User: The target is a DUF3842 family protein: MKVVVIDGQSGRMGQVLIERIRAAALPCEIAAVGTNAIATSAMLKAGADAGATGENPVVVNCRDADVIAGPIGILAADSLLGEVTPAMALAVGQSPARKLLLPVNHCNNVVVGTQSMTLSKLMDEAVELLRAMCPET

The starting minibinder is: GEYEFKETEYDEDYGITWYELYYEEDDDDDYRELTLYKEDDDDEYFAAKRWYDKDEDKYKVFTKFLKDSEVTDENLEKIMEEN

Here is the predicted structure of the unmutated complex.
């Protein structure tokens, strides 16, 4: 199963997600795609199998991903302080991959019904959803 | 090598405390990072140690949940030194 993790800014949400996936020992290939090099580096250090930076890597990796994961802002043009371009958001949204989106209330996007959820609960749920998607071998 | 403790921030919007520690060996390029975070209502920290494994040519990660009583200079140093 190929999981593409997309993040920007400091890459902290993508980093934590990848660390949680590795802690759960899920049998998935993780490609980290940062909107900037700092985010890519953070996600590679967290245990991603491969990393790339920029708009075209987002577009290309969205084509063959089984799951696209990251902060919900990766669906929103001009989000993450402008780091998510319209082309990136379009590629994420049009991908046939399942979208595993973290509702980050700190940014320009507010997701109703999530205000009582802690980061730990969000990450636990993300990992369990990914576990349910992994084929048995 | 030396440990550098860097208390990074309290995120008031989410009620999250973040800590970062760094470890660096002079000649071996044995650089390690440790990040801990805990939400105000949680009773455990999530800790993640990250380093580059030269033999496997890849980054490695070790994770552990730590109770408040386990977040001590001694235990964090032990975590940073172990592979």

All structures and changes in binding here are predicted, not measured. What happens with binder mutations Trp18→Asp, Tyr37→Gln, Arg50→Glu and Tyr59→Lys?

Expert: This mutant comes out far behind the starting design in the prediction, with no reliable placement on the target. Binder Trp18 and Tyr37 originally cover target Val16 and Leu119, binder Arg50 pairs with target Glu19, and binder Tyr59 rests on target Leu44 and Lys45. Removing the rings and reversing the charge could each contribute.

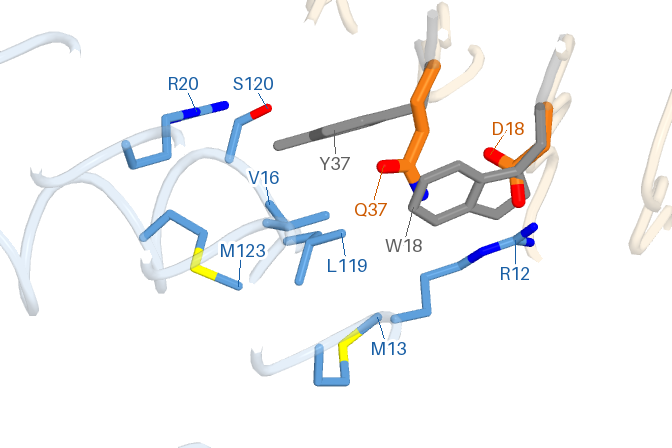
Tyr37→Gln and Trp18→Asp overlaid on the starting pose, with old side chains gray, new ones orange, and target residues including Arg12, Val16 and Leu119 blue. Only one of the repeated predictions is pictured each time, with dashes for its possible hydrogen bonds; the discussion ignores those that don't recur across predictions.

User: What about Asp13→Glu, Trp18→Tyr, Glu39→Arg and Ala48→Ser?

Expert: The set is computed to be strongly unfavorable, and no convincing complex forms. Binder Glu39 ordinarily hydrogen-bonds to target Thr118 and Ser120 and the adjoining backbone, a role that arginine, a donor, probably cannot fill. Shrinking binder Trp18 may also cost packing.

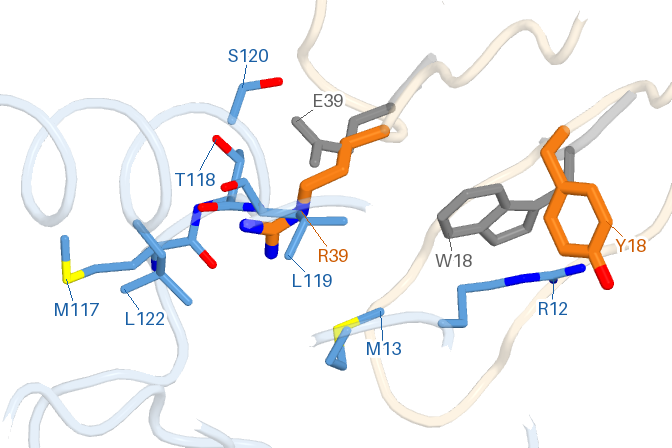
Glu39→Arg and Trp18→Tyr overlaid on the starting pose, near target Arg12, Thr118 and Ser120.

User: How do Glu9→Asp, Ile16→Val, Thr17→Ser and Lys64→Val fare?

Expert: They come out ahead in the prediction, making this mutant the current lead. Binder Val16 keeps isoleucine's hydrophobic contact with target Leu119, while the other new residues make no lasting contact. Elsewhere, target Lys45 gains packing from binder Tyr31 and loses a salt bridge to binder Glu33. These exchanges single out no mutation as the cause.

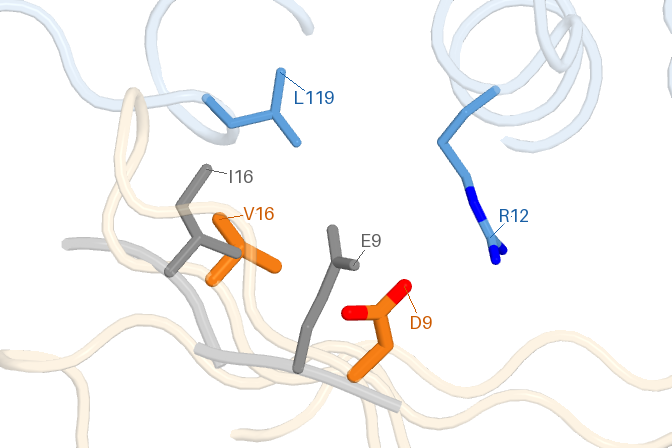
Ile16→Val and Glu9→Asp with target Arg12 and Leu119.

User: On that lead, what do Tyr31→Ile, Phe46→Arg and Ala48→Leu do?

Expert: The mutant falls far behind in the prediction and has no dependable pose. In the lead, binder Tyr31 lies against target Lys45, and binder Phe46 against target Glu19, Arg20 and Ala23. Both rings are lost, and the new arginine may be repelled by target Arg20.

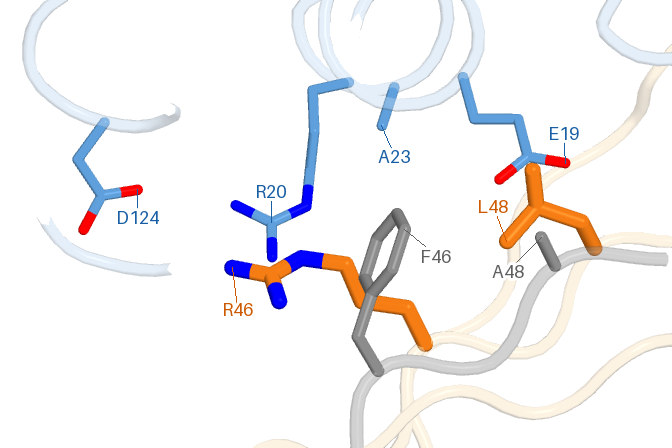
Phe46→Arg and Ala48→Leu with target Glu19, Arg20 and Ala23.

User: And Tyr14→Leu, Ala48→Lys, Tyr59→Phe and Phe65→Leu?

Expert: Together they are computed to be highly unfavorable, leaving the binder's placement uncertain. Leucine may not reproduce the packing of binder Tyr14 on target Met13 and Leu119. Lysine might also crowd the spot where binder Ala48 meets target Glu19, despite the complementary charge.

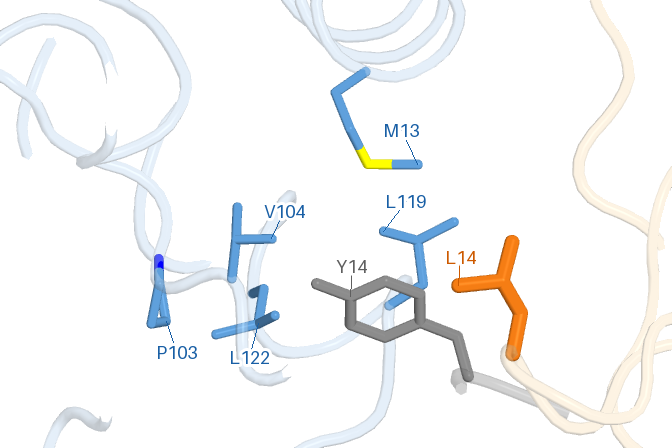
Tyr14→Leu overlaid on the lead's pose, near target Met13, Val104 and Leu119.

User: What does Phe46→Tyr do alone?

Expert: It is computed to be favorable and joins the current lead. The ring, on the binder's fourth strand, still lies against target Arg20, now reaches target Val16, and hydrogen-bonds to target Glu19, which loses its bond to binder Tyr37. Tyrosine plausibly suits this helical surface because it offers both a ring for packing and a hydroxyl for the acid.

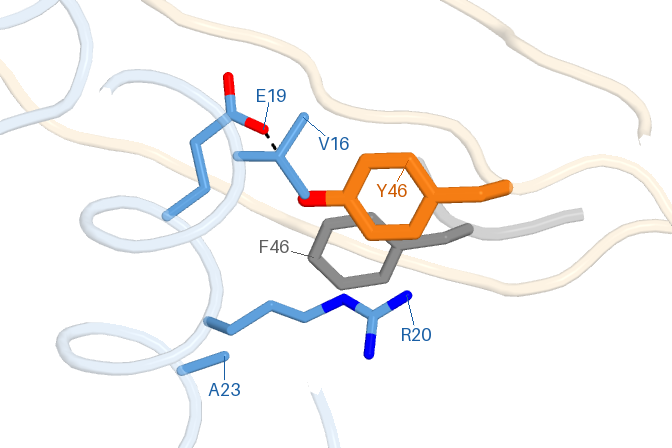
Phe46→Tyr with target Val16, Glu19, Arg20 and Ala23.

User: How about Thr8→Ile, Tyr37→Phe and Asp41→Gly?

Expert: The prediction puts this mutant about level with the current lead, which stays. Binder Phe37 still covers target Val16 and Leu119 but gives up tyrosine's hydrogen bonds to target Arg20 and Ser120. Binder Ile8 only grazes target Arg12, and binder position 41 has no steady contact before or after.

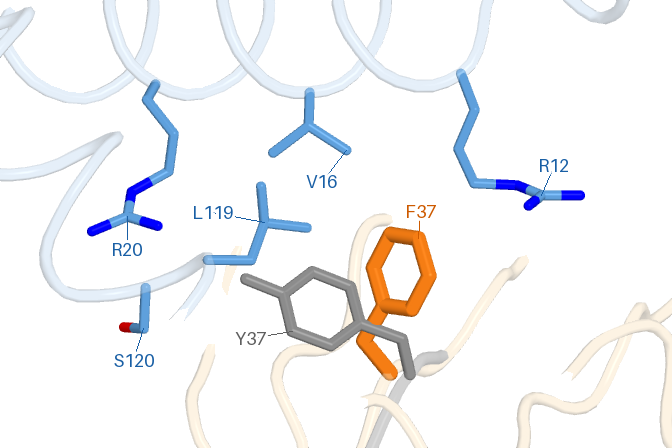
Tyr37→Phe with target Val16, Arg20, Leu119 and Ser120.

User: What if Tyr37→Phe comes with Asp30→Asn and Lys49→Arg?

Expert: That combination comes out behind in the prediction. Binder Phe37 again keeps its packing without the hydrogen bonds, and neither companion engages the target. Binder Asp9 stops packing against target Arg12, while binder Asp13 gains a hydrogen bond to target His106. The contacts do not clearly explain the decline.

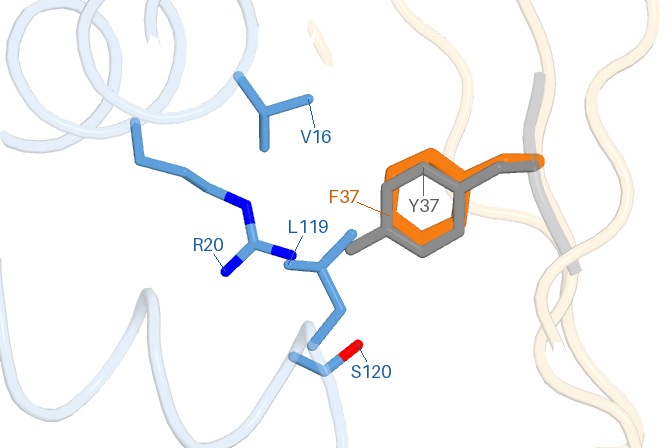
Tyr37→Phe beside target Val16, Arg20, Leu119 and Ser120.

User: What is the result of Asp9→Glu, Tyr14→Arg and Ala48→Glu?

Expert: It is computed to be very unfavorable, with no trustworthy pose. Arginine replaces a binder ring that sits on hydrophobic target Met13 and Val104, and binder Glu48 would put an acid near target Glu19. Lengthening binder Asp9 might also disturb its salt bridge to target Arg12.

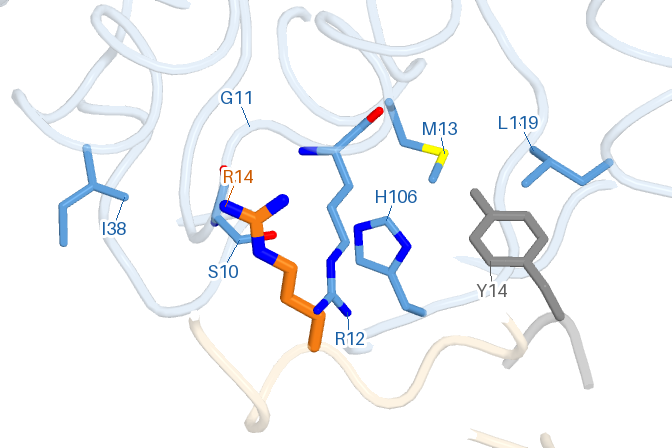
Tyr14→Arg overlaid on the lead's pose, near target Arg12, Met13 and His106.

User: And Thr8→Ile, Leu21→Val and Tyr37→Phe?

Expert: This mutant comes out ahead in the prediction and becomes the current lead. Binder Phe37 retains the packing on target Val16 and Leu119, binder Ile8 brushes target Arg12, and binder Val21 has no stable target contact. The earlier level mutant differs only in carrying Asp41→Gly instead of Leu21→Val. Valine's preference for strands may help, but the contacts offer no explanation.

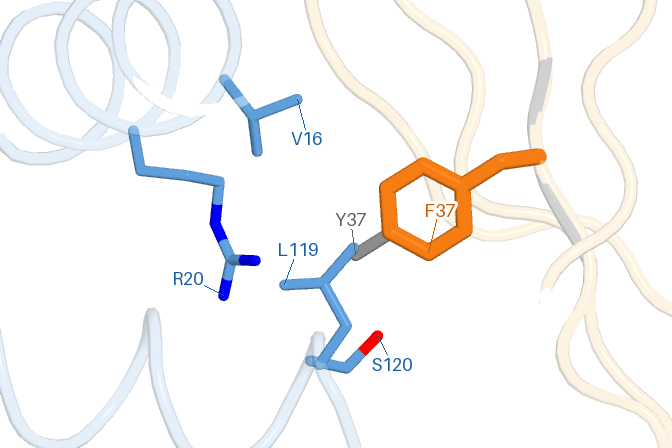
Tyr37→Phe among target Val16, Arg20, Leu119 and Ser120.

User: What follows from Asp9→Arg, Glu39→Gln and Tyr46→Phe?

Expert: The mutant lands far behind in the prediction. Binder position 9 trades a salt bridge with target Arg12 for a like charge beside it, and binder position 46 loses its hydrogen bond to target Glu19. Binder Gln39 keeps the backbone bonds but loses those to the side chains of target Thr118 and Ser120. Any of these could matter.

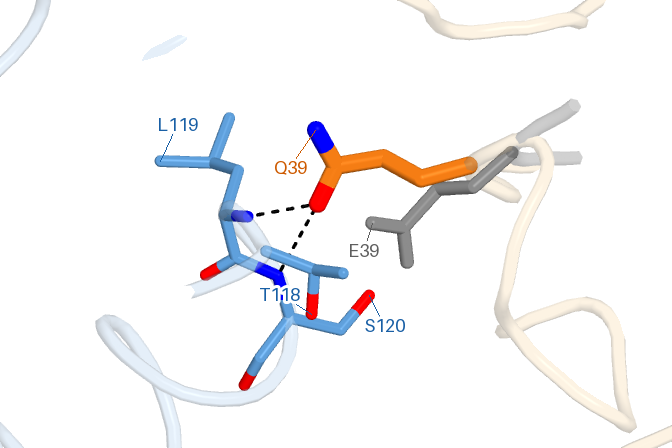
Glu39→Gln with target Thr118, Leu119 and Ser120.

User: What does Glu82→Asn do?

Expert: It is computed to be about neutral and is not kept. Neither side chain at this position near the binder's end makes a lasting target contact. A hydrogen bond from binder Tyr14 to target His106 disappears at no evident cost.

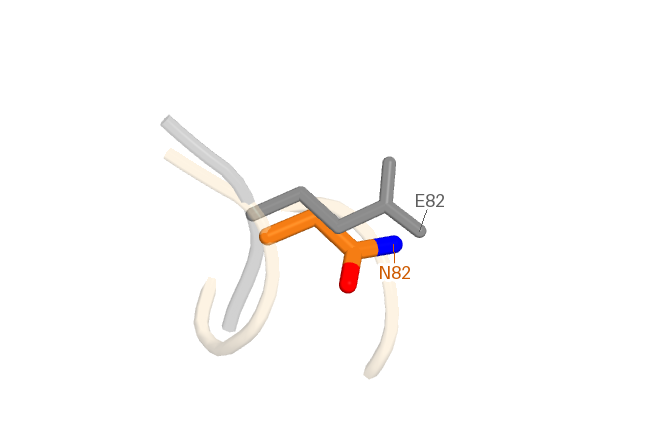
Glu82→Asn, with no target residue close enough to draw.

User: How do Val16→Ala, Trp18→Pro and Glu39→Arg turn out?

Expert: They are computed to be strongly unfavorable, and no reliable complex emerges. Alanine offers target Leu119 less surface. Proline removes the ring covering target Arg12 and Val16 and may distort the binder's second strand, while arginine replaces the acid bonded to target Thr118 and Ser120.

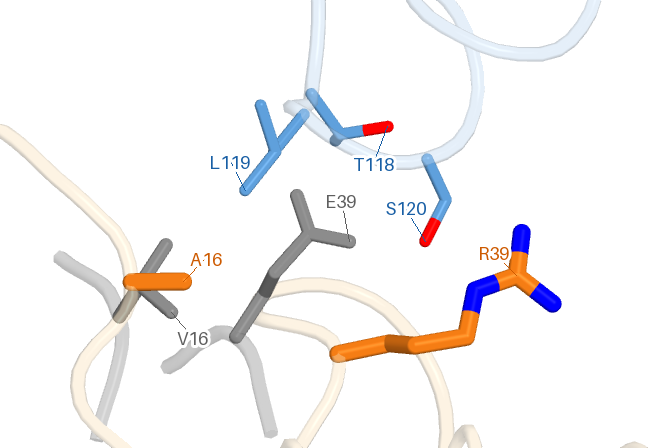
Glu39→Arg and Val16→Ala overlaid on the lead's pose, near target Thr118, Leu119 and Ser120.

User: What about Phe37→Leu, Ala48→Val and Phe65→Tyr?

Expert: In the prediction, this mutant comes out far behind. Binder Leu37 only skims target Val16 and Leu119, and binder Glu39 loses its bond to the backbone of that leucine. Binder Val48 gains packing on target Glu19, while binder position 65 remains marginal. Poorer coverage of the hydrophobic patch is a plausible cause, though not an isolated one.

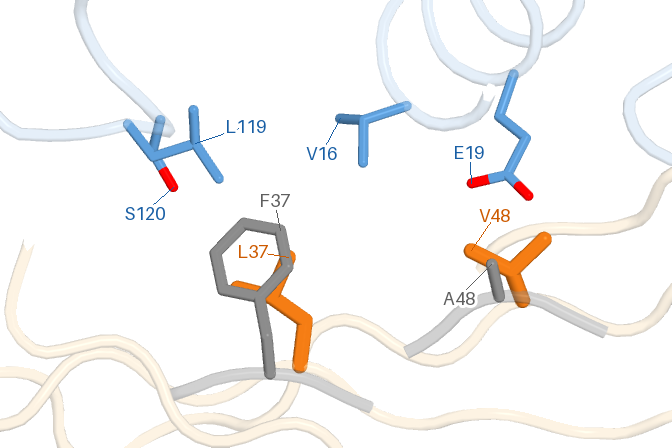
Phe37→Leu and Ala48→Val with target Val16, Glu19 and Leu119.

User: And Glu39→Arg by itself?

Expert: Alone, it is computed to be highly unfavorable. The glutamate's hydrogen bonds to target Thr118, Ser120 and the backbone of Leu119 and Ser120 give way to a bond with the backbone of target Met117. The binder shifts, and its Asp9 loses the salt bridge to target Arg12. The site appears to need an acceptor, and this mutation could be enough to explain the earlier mutants that carry it.

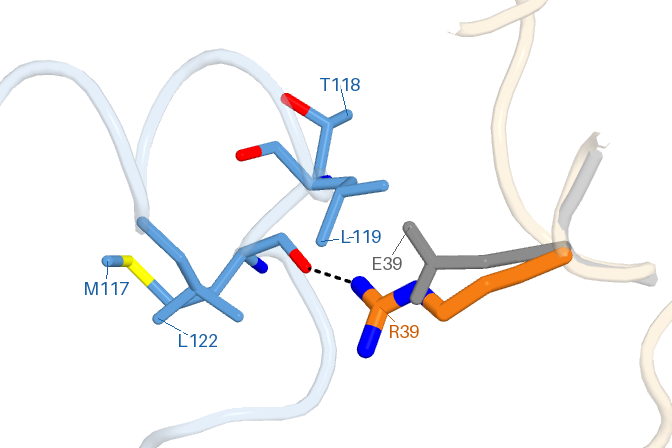
Glu39→Arg with the old binder overlaid on the new pose, near target Met117, Thr118 and Leu119.

User: What happens with Glu39→Leu, Tyr46→Arg and Arg50→Val?

Expert: They come out far behind in the prediction, without a credible pose. Leucine's side chain cannot hydrogen-bond to target Thr118 or Ser120. The other mutations remove the tyrosine and arginine that bond to target Glu19, so two polar attachment points probably suffer together.

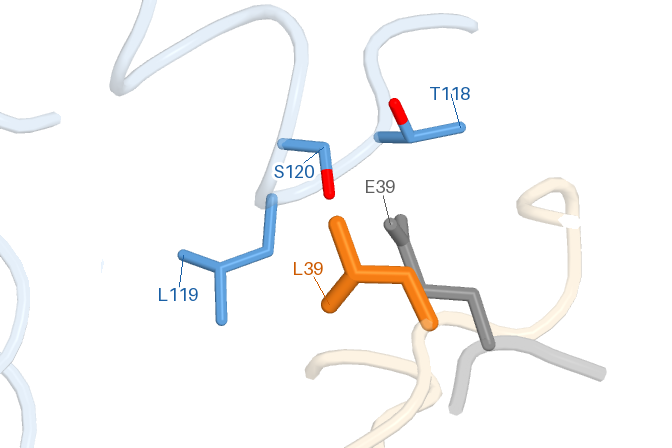
Glu39→Leu overlaid on the lead's pose, near target Thr118, Leu119 and Ser120.

User: How do Glu2→Lys, Asp30→Asn and Lys49→Arg fare?

Expert: The trio is computed to be favorable and enters the current lead. None of these positions holds a target contact before or after. Elsewhere, binder Glu25 gains a salt bridge to target Lys45, and binder Tyr14 gains packing on target Leu122 while losing its bond to target His106. The benefit seems indirect, perhaps from reducing the binder's negative charge. Asp30→Asn and Lys49→Arg also appear in a mutant that falls behind, so they are not dependable gains.

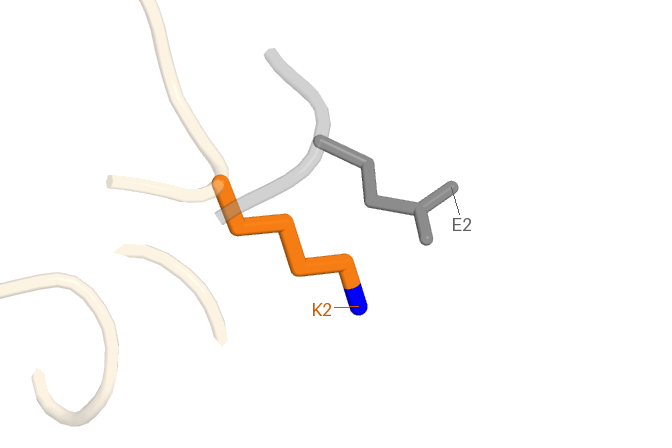
Glu2→Lys, with no target residue close enough to draw.

User: What does Tyr59→Gln do?

Expert: It comes out far behind in the prediction, and the binder no longer has a reliable placement. Binder Tyr59, on the fifth strand, lies against target Leu44 and Lys45. Flexible, polar glutamine presumably cannot replace the broad surface that the ring offers their hydrocarbon portions.

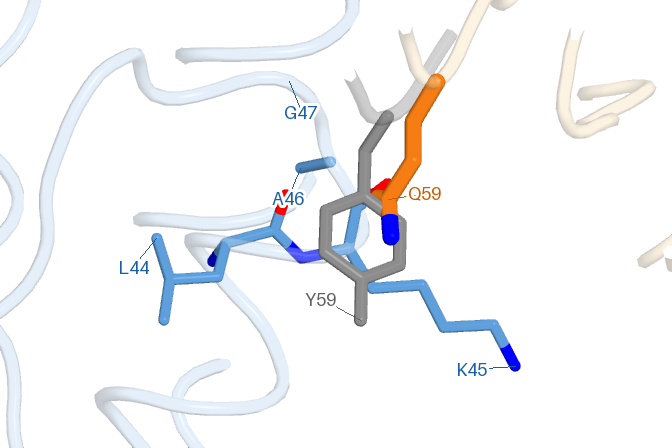
Tyr59→Gln with target Leu44, Lys45, Ala46 and Gly47.

User: Which design is best overall?

Expert: The current lead, which comes out far ahead of the start in the prediction and has a confidently modelled interface. It carries Glu2→Lys, Thr8→Ile, Glu9→Asp, Ile16→Val, Thr17→Ser, Leu21→Val, Asp30→Asn, Tyr37→Phe, Phe46→Tyr, Lys49→Arg and Lys64→Val.

Its sequence is: GKYEFKEIDYDEDYGVSWYEVYYEEDDDDNYRELTLFKEDDDDEYYAARRWYDKDEDKYKVFTVFLKDSEVTDENLEKIMEEN

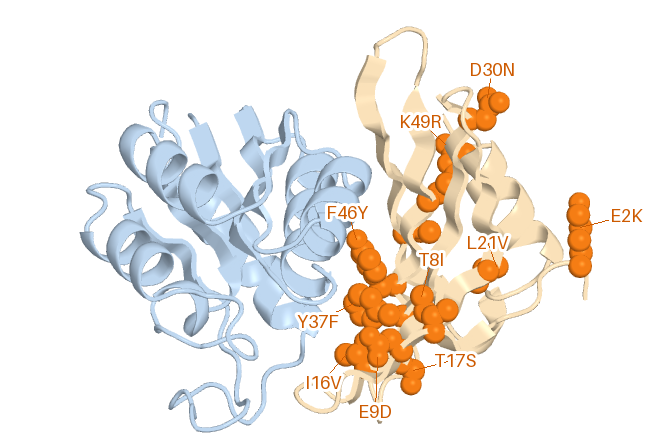
The final complex, with the target pale blue, the binder pale orange and side chains that differ from the start as orange spheres.

User: What does this target want from a binder?

Expert: Single mutations give the clearest evidence. The predictions favor glutamate at binder position 39 to bond with target Thr118 through Ser120, tyrosine at 46 to pack on target Val16 and Arg20 while bonding to Glu19, and tyrosine at 59 against target Leu44 and Lys45.

Combined mutations suggest, less firmly, keeping aromatic rings at binder positions 14, 18 and 37 and a branched hydrophobic residue at 16, together covering target Met13, Val16 and Leu119. They also support complementary charges, with binder Asp9 facing target Arg12 and binder Arg50 facing target Glu19.

The predictions disfavor arginine at binder position 39 and glutamine at 59, as well as combinations that strip interface rings or bring like charges together. Alanine is the safer choice at binder position 48, although its replacements appear only alongside other mutations.